The target is a DUF6922 domain-containing protein from the Microgenomates group.

Target sequence: MIPKRLQGVLWSKRVSKLDKKRDAAYIVHQVLAHGGWQDLGWLIRTYGLGRIKRVFLDNPFRGYRPEKLNFAARILLGLKGFDEGKYGQTQLGRSR

Starting nanobody, numbered sequentially along the chain: QVQLQESGGGLVQAGGSLRLSCAKSGRTSSFLFMGWFRQAPGKEREFVAAIRLSGGATNYADSVKGRFTILRDKGMNTAYLQMNSLEPEDTAVYYCAAIDANFDDGSALEFWGQGTQVTVSS

All structures and binding outcomes here are computational predictions, and none has been measured.

The first mutant combines N59A in CDR2 with A98L in CDR3. The binder's Asn59 hydrogen-bonds to the target's Asn70 and Glu67 backbone and packs against Phe71 and Ile75, while Ala98 grazes target Trp37. Predicted affinity falls. Ala59 keeps the packing but loses the hydrogen bonds, a plausible cause, although Leu98, which finds no steady contact, may share responsibility.

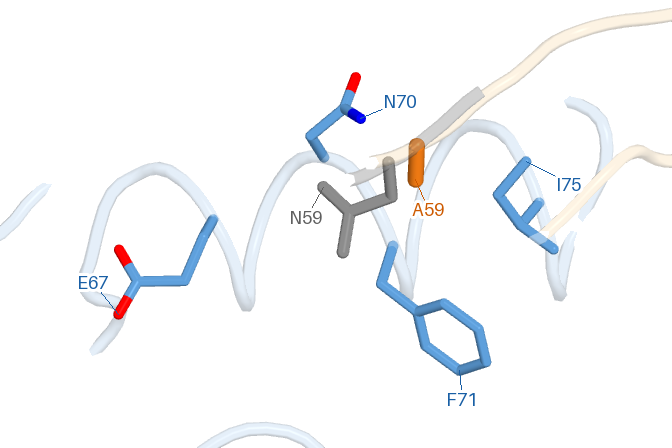
N59A beside target Glu67, Asn70, Phe71 and Ile75, with the old side chain gray, the new one orange and the target blue. In every panel, a dashed line is a polar contact in that particular model; the text follows the consensus of the predictions, so the two can differ.

A108I enlarges a CDR3 alanine that rests against target Ile44. Again, predicted affinity falls. Ile108 makes no lasting contact, suggesting that a branched side chain cannot settle where the methyl group fits.

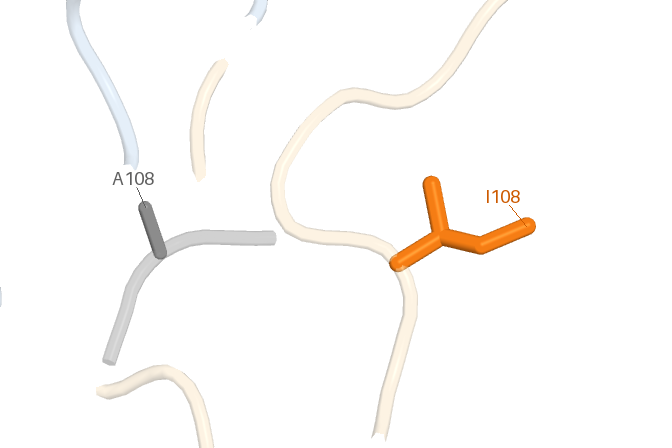
A108I, with no target residue close enough to draw.

Next, F33Y in CDR1 is paired with A57W in CDR2. Phe33 sits among the target's Trp37, Phe71, Ile75 and Leu76, and Ala57 touches target Arg74. Predicted affinity falls sharply, and no reliable binding pose emerges. A hydroxyl in a hydrophobic patch could be costly, as could a bulky indole replacing a methyl group, but the two effects cannot be separated.

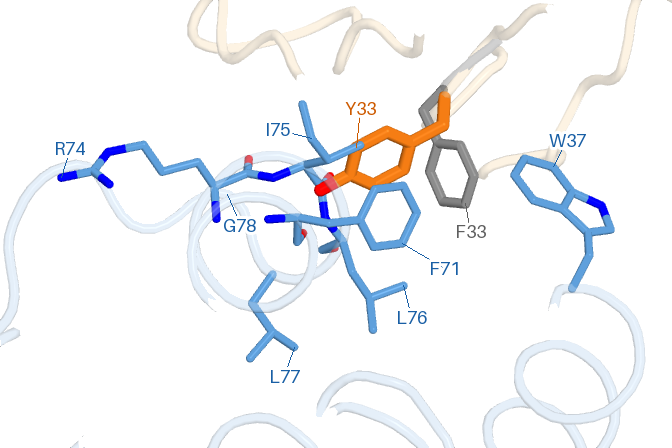
F33Y with target Trp37, Phe71 and Arg74 through Gly78.

D104T removes a CDR3 charge that has no steady partner on the target. Predicted affinity is essentially unchanged. Thr104 also stays clear, so the position probably contributes little.

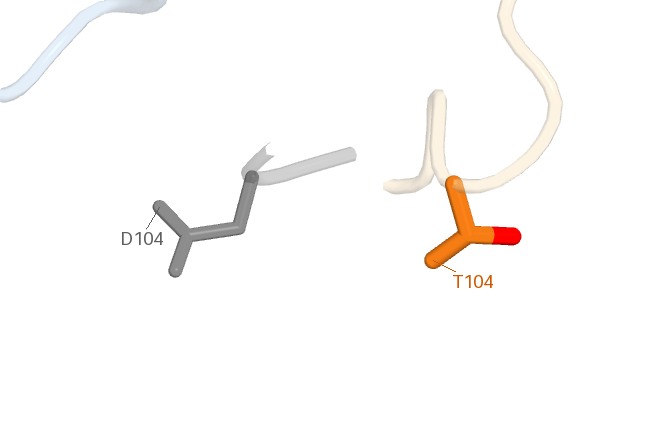
D104T, with no target residue within drawing range.

F33P and N59Q together alter the binder's ring in the hydrophobic patch and its amide beside target Glu67 and Asn70. The mutant matches the current lead in predicted affinity and is not kept. Pro33 still touches target Phe71 and Ile75, Gln59 retains a hydrogen bond to Asn70, and binder Ile99 picks up target Leu40. These contacts may offset those lost, and an aromatic ring at 33 appears dispensable.

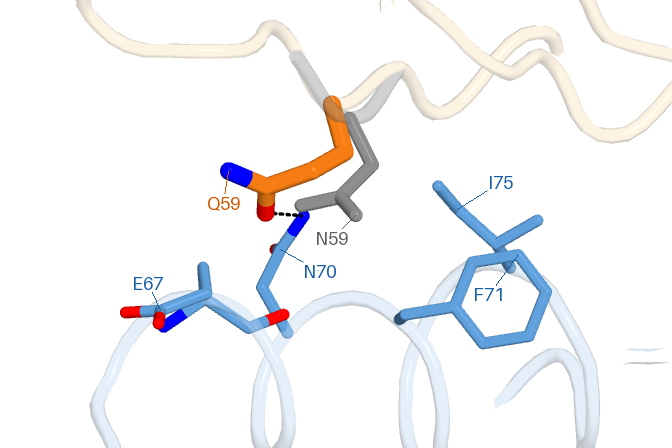
N59Q near target Glu67, Asn70, Phe71 and Ile75.

Another mutant joins F33L, in the same patch, to R52K in CDR2. Arg52 hydrogen-bonds to the backbone of target Ile75 and Leu76 and packs against Ile75 and Gly78. A steep fall in predicted affinity follows, with no dependable pose. Lysine preserves the charge but lacks the guanidinium group that can bridge neighboring carbonyls, a likely problem, though Leu33 may contribute.

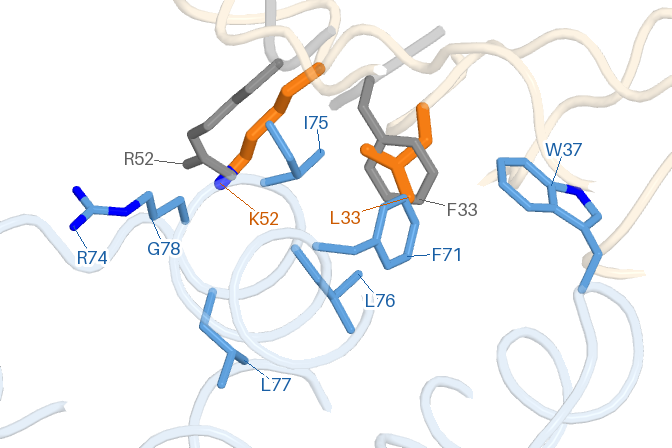
R52K and F33L with target Trp37, Phe71 and Arg74 through Gly78.

R52W alone replaces that backbone-binding arginine with a large aromatic residue. Predicted affinity falls steeply, and the complex cannot be modelled with confidence. Bulk apparently cannot replace hydrogen bonds to the end of a target helix, where exposed carbonyls favor a positively charged donor.

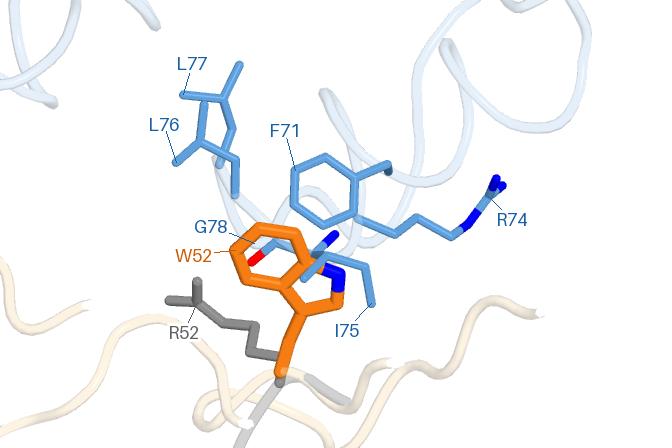
R52W with target Phe71 and Arg74 through Gly78.

R52G removes the same side chain entirely. Here too predicted affinity falls a long way, leaving no credible pose. Since glycine cannot crowd the target, the simplest inference is that arginine itself anchors the interface.

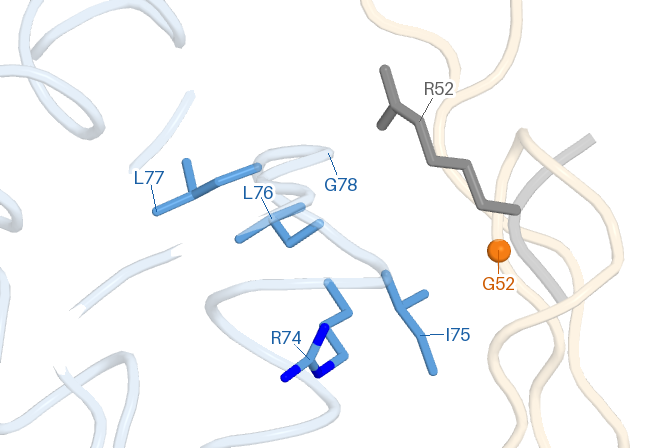
R52G beside target Arg74 through Gly78.

Two CDR3 substitutions come next, F103Y and G106N. Phe103 packs against target Ile44 and Leu49, and Gly106 forms a backbone hydrogen bond with target Arg45. Predicted affinity rises markedly, making this mutant the current lead. Tyr103 lies against the target's Leu49 and Gly50 and hydrogen-bonds to its Leu77 backbone, while Asn106 packs on Arg45. Binder Ala101 now reaches Ile44, and the backbone of binder Ala108 bonds to Arg45. The loop seems better seated, although neither substitution can be credited alone.

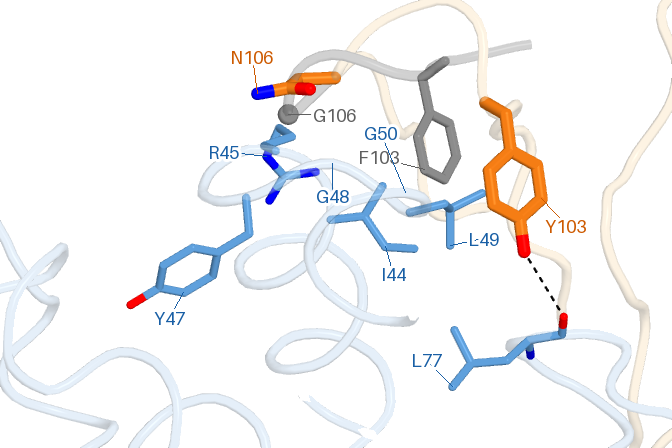
F103Y and G106N with target Ile44, Arg45, Tyr47 through Gly50, and Leu77.

I99L reshapes a CDR3 side chain that packs against target Trp37 and Leu40. Predicted affinity holds level, so the current lead stays. Leu99 only brushes target Trp37 and Ile44, and binder Ala98 loses a backbone hydrogen bond to Trp37, suggesting some tolerance for looser packing here.

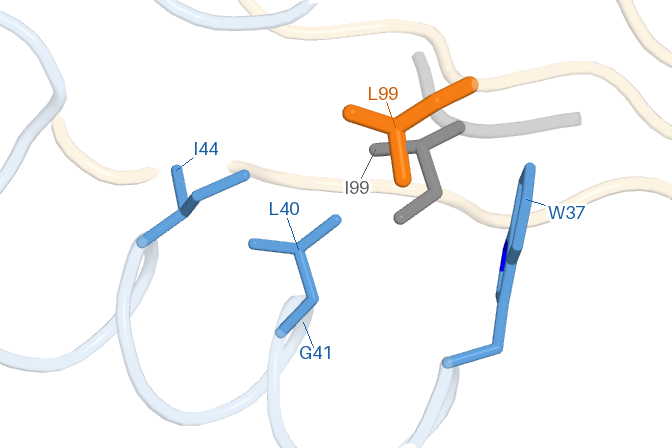
I99L near target Trp37, Leu40, Gly41 and Ile44.

F33P returns, now with S107G in CDR3. Phe33 still occupies the hydrophobic patch, whereas Ser107 only skims target Ile44. This time predicted affinity falls. Pro33 touches just Trp37 and Ile75 of the target, and Gly107 grazes Arg45. Binder Leu109 gains contacts, but Ala101 loses target Ile44 and Tyr103 loses target Leu49. As proline was tolerated in another pairing, a glycine-loosened CDR3 is a reasonable but unproven explanation.

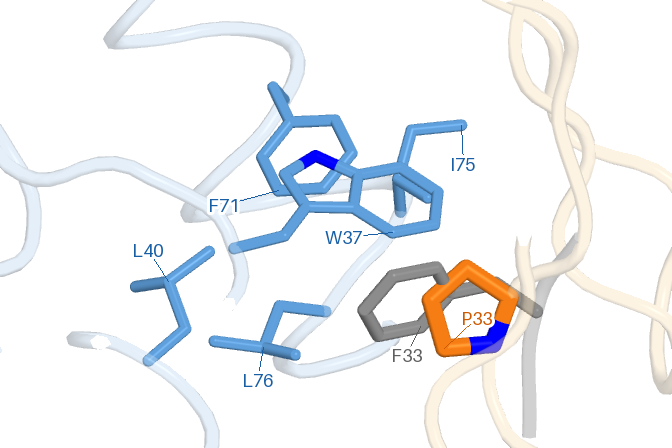
F33P among target Trp37, Leu40, Phe71, Ile75 and Leu76.

In CDR2, A50V enlarges a residue touching target Phe71, and R52S shortens the arginine bonded to the Ile75 and Leu76 backbone. The fall in predicted affinity is large. Val50 keeps its contact, but Ser52 merely packs on Ile75, and binder Tyr103 loses its bond to target Leu77. Losing arginine is the likelier cause, consistent with the other substitutions at 52.

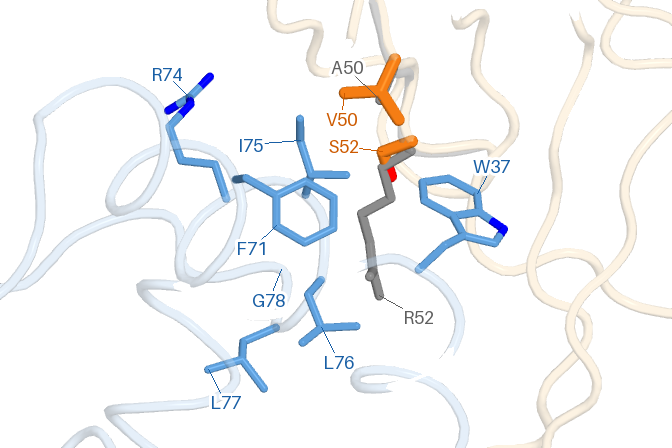
R52S and A50V with target Trp37, Phe71 and Arg74 through Gly78.

S30N and F33I both lie in CDR1, where Ser30 has no steady target contact and Phe33 fills the hydrophobic patch. Predicted affinity rises, and both substitutions enter the current lead. Asn30 remains off the interface. Ile33 keeps target Trp37, Ile75 and Leu76 but gives up Phe71, and binder Leu32 leaves target Leu49. Isoleucine may fit more comfortably, but the contacts do not explain the gain or show which substitution produces it.

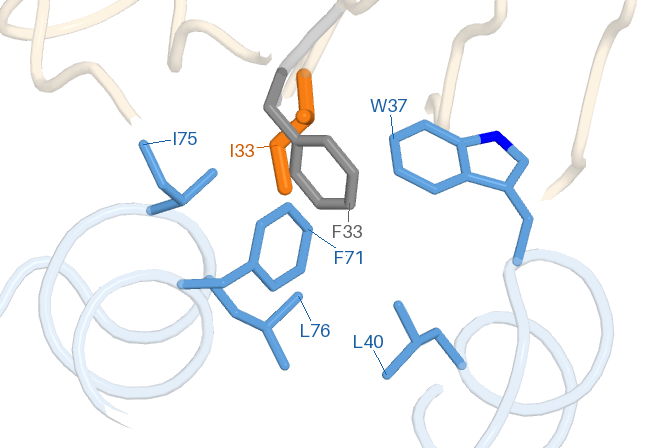
F33I among target Trp37, Leu40, Phe71, Ile75 and Leu76.

N59H and N106Y replace two binder asparagines with rings. Asn59 bonds to target Glu67 and Asn70, and Asn106 packs on target Arg45 and bonds to its backbone. The result is a fall in predicted affinity. His59 preserves the hydrogen bonds, but neighboring Ala57 and Thr58 lose target Arg74 and Asn70, respectively. Tyr106 shifts to the target's Thr46, Tyr47 and Gly48, bonding to the Tyr47 backbone. Either larger side chain may displace its loop.

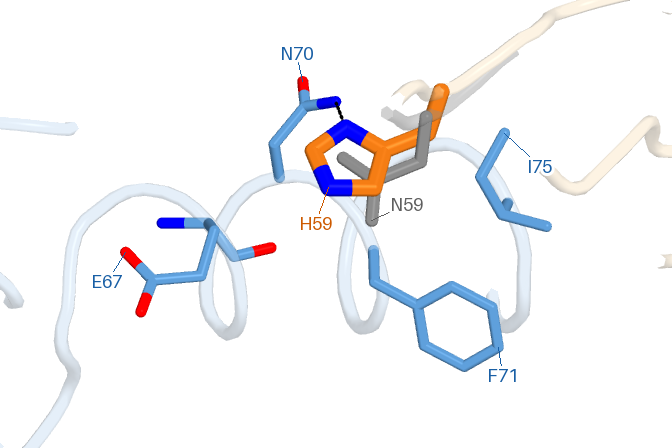
N59H near target Glu67, Asn70, Phe71 and Ile75.

E110I replaces a CDR3 glutamate that touches target Trp37, Gln38 and Gly41 and forms a salt bridge with Arg45. Predicted affinity rises, and the mutant becomes the current lead. Ile110 packs on Trp37 and Gly41, and binder Ala50 and Ala108 gain contacts with those two residues, respectively, though a few others lapse. Glycine leaves a flat, nonpolar spot on the target helix, and covering it is probably worth more than an exposed salt bridge.

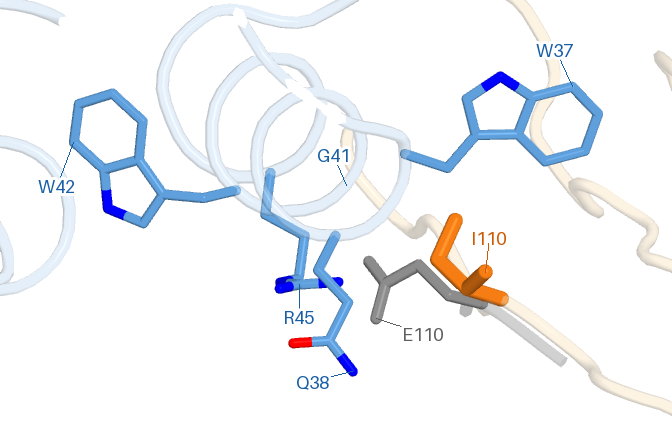
E110I with target Trp37, Gln38, Gly41, Trp42 and Arg45.

M34R in CDR1 is combined with I110M. Met34 barely reaches target Trp37, while Ile110 covers both Trp37 and Gly41. Predicted affinity falls. Arg34 has no steady contact, Met110 touches only Trp37, and the recent gains at binder Ala50 and Ala108 disappear. Flexible methionine may cover the helix less well, or arginine may disturb the nanobody's core, into which position 34 usually points.

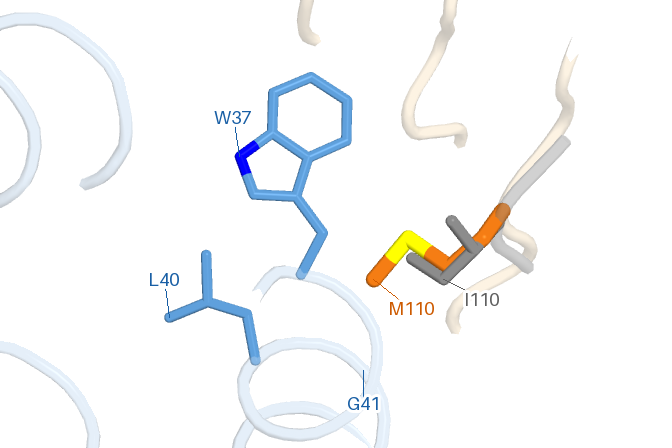
I110M near target Trp37, Leu40 and Gly41.

The best design overall carries S30N, F33I, F103Y, G106N and E110I, and its predicted affinity is far above that of the starting nanobody.

Final sequence: QVQLQESGGGLVQAGGSLRLSCAKSGRTSNFLIMGWFRQAPGKEREFVAAIRLSGGATNYADSVKGRFTILRDKGMNTAYLQMNSLEPEDTAVYYCAAIDANYDDNSALIFWGQGTQVTVSS

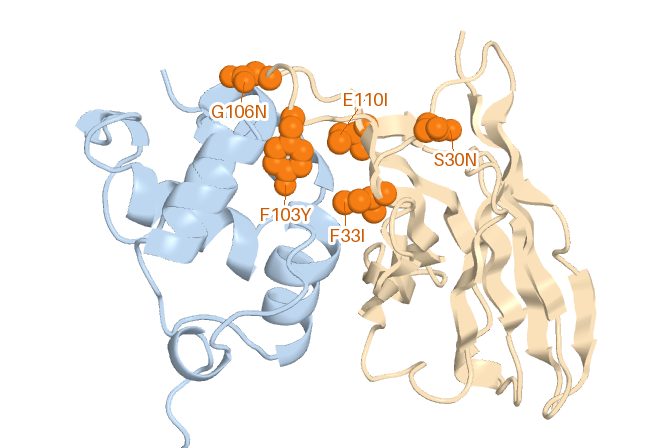
The final complex, with the target pale blue, the binder pale orange and the substituted side chains as orange spheres.

The predictions favor a binder that surrounds target Trp37 and the nearby helical surface with nonpolar side chains: isoleucine at binder positions 33 and 110, isoleucine or leucine at 99, and framework Phe37. Polar anchors border this patch. Binder Arg52 grips the target backbone at Ile75 and Leu76, Asn59 bonds to target Glu67 and Asn70, and Tyr103, introduced together with Asn106, combines packing on target Leu49 with a bond to the Leu77 backbone.

The clearest thing to avoid is replacing binder Arg52, since every mutant lacking it loses much of its predicted affinity. The predictions also favor keeping position 108 small and choosing isoleucine over glutamate at 110. Bulky rings at 57, 59 and 106 and glycine at 107 call for caution, although the evidence against them comes only from paired substitutions.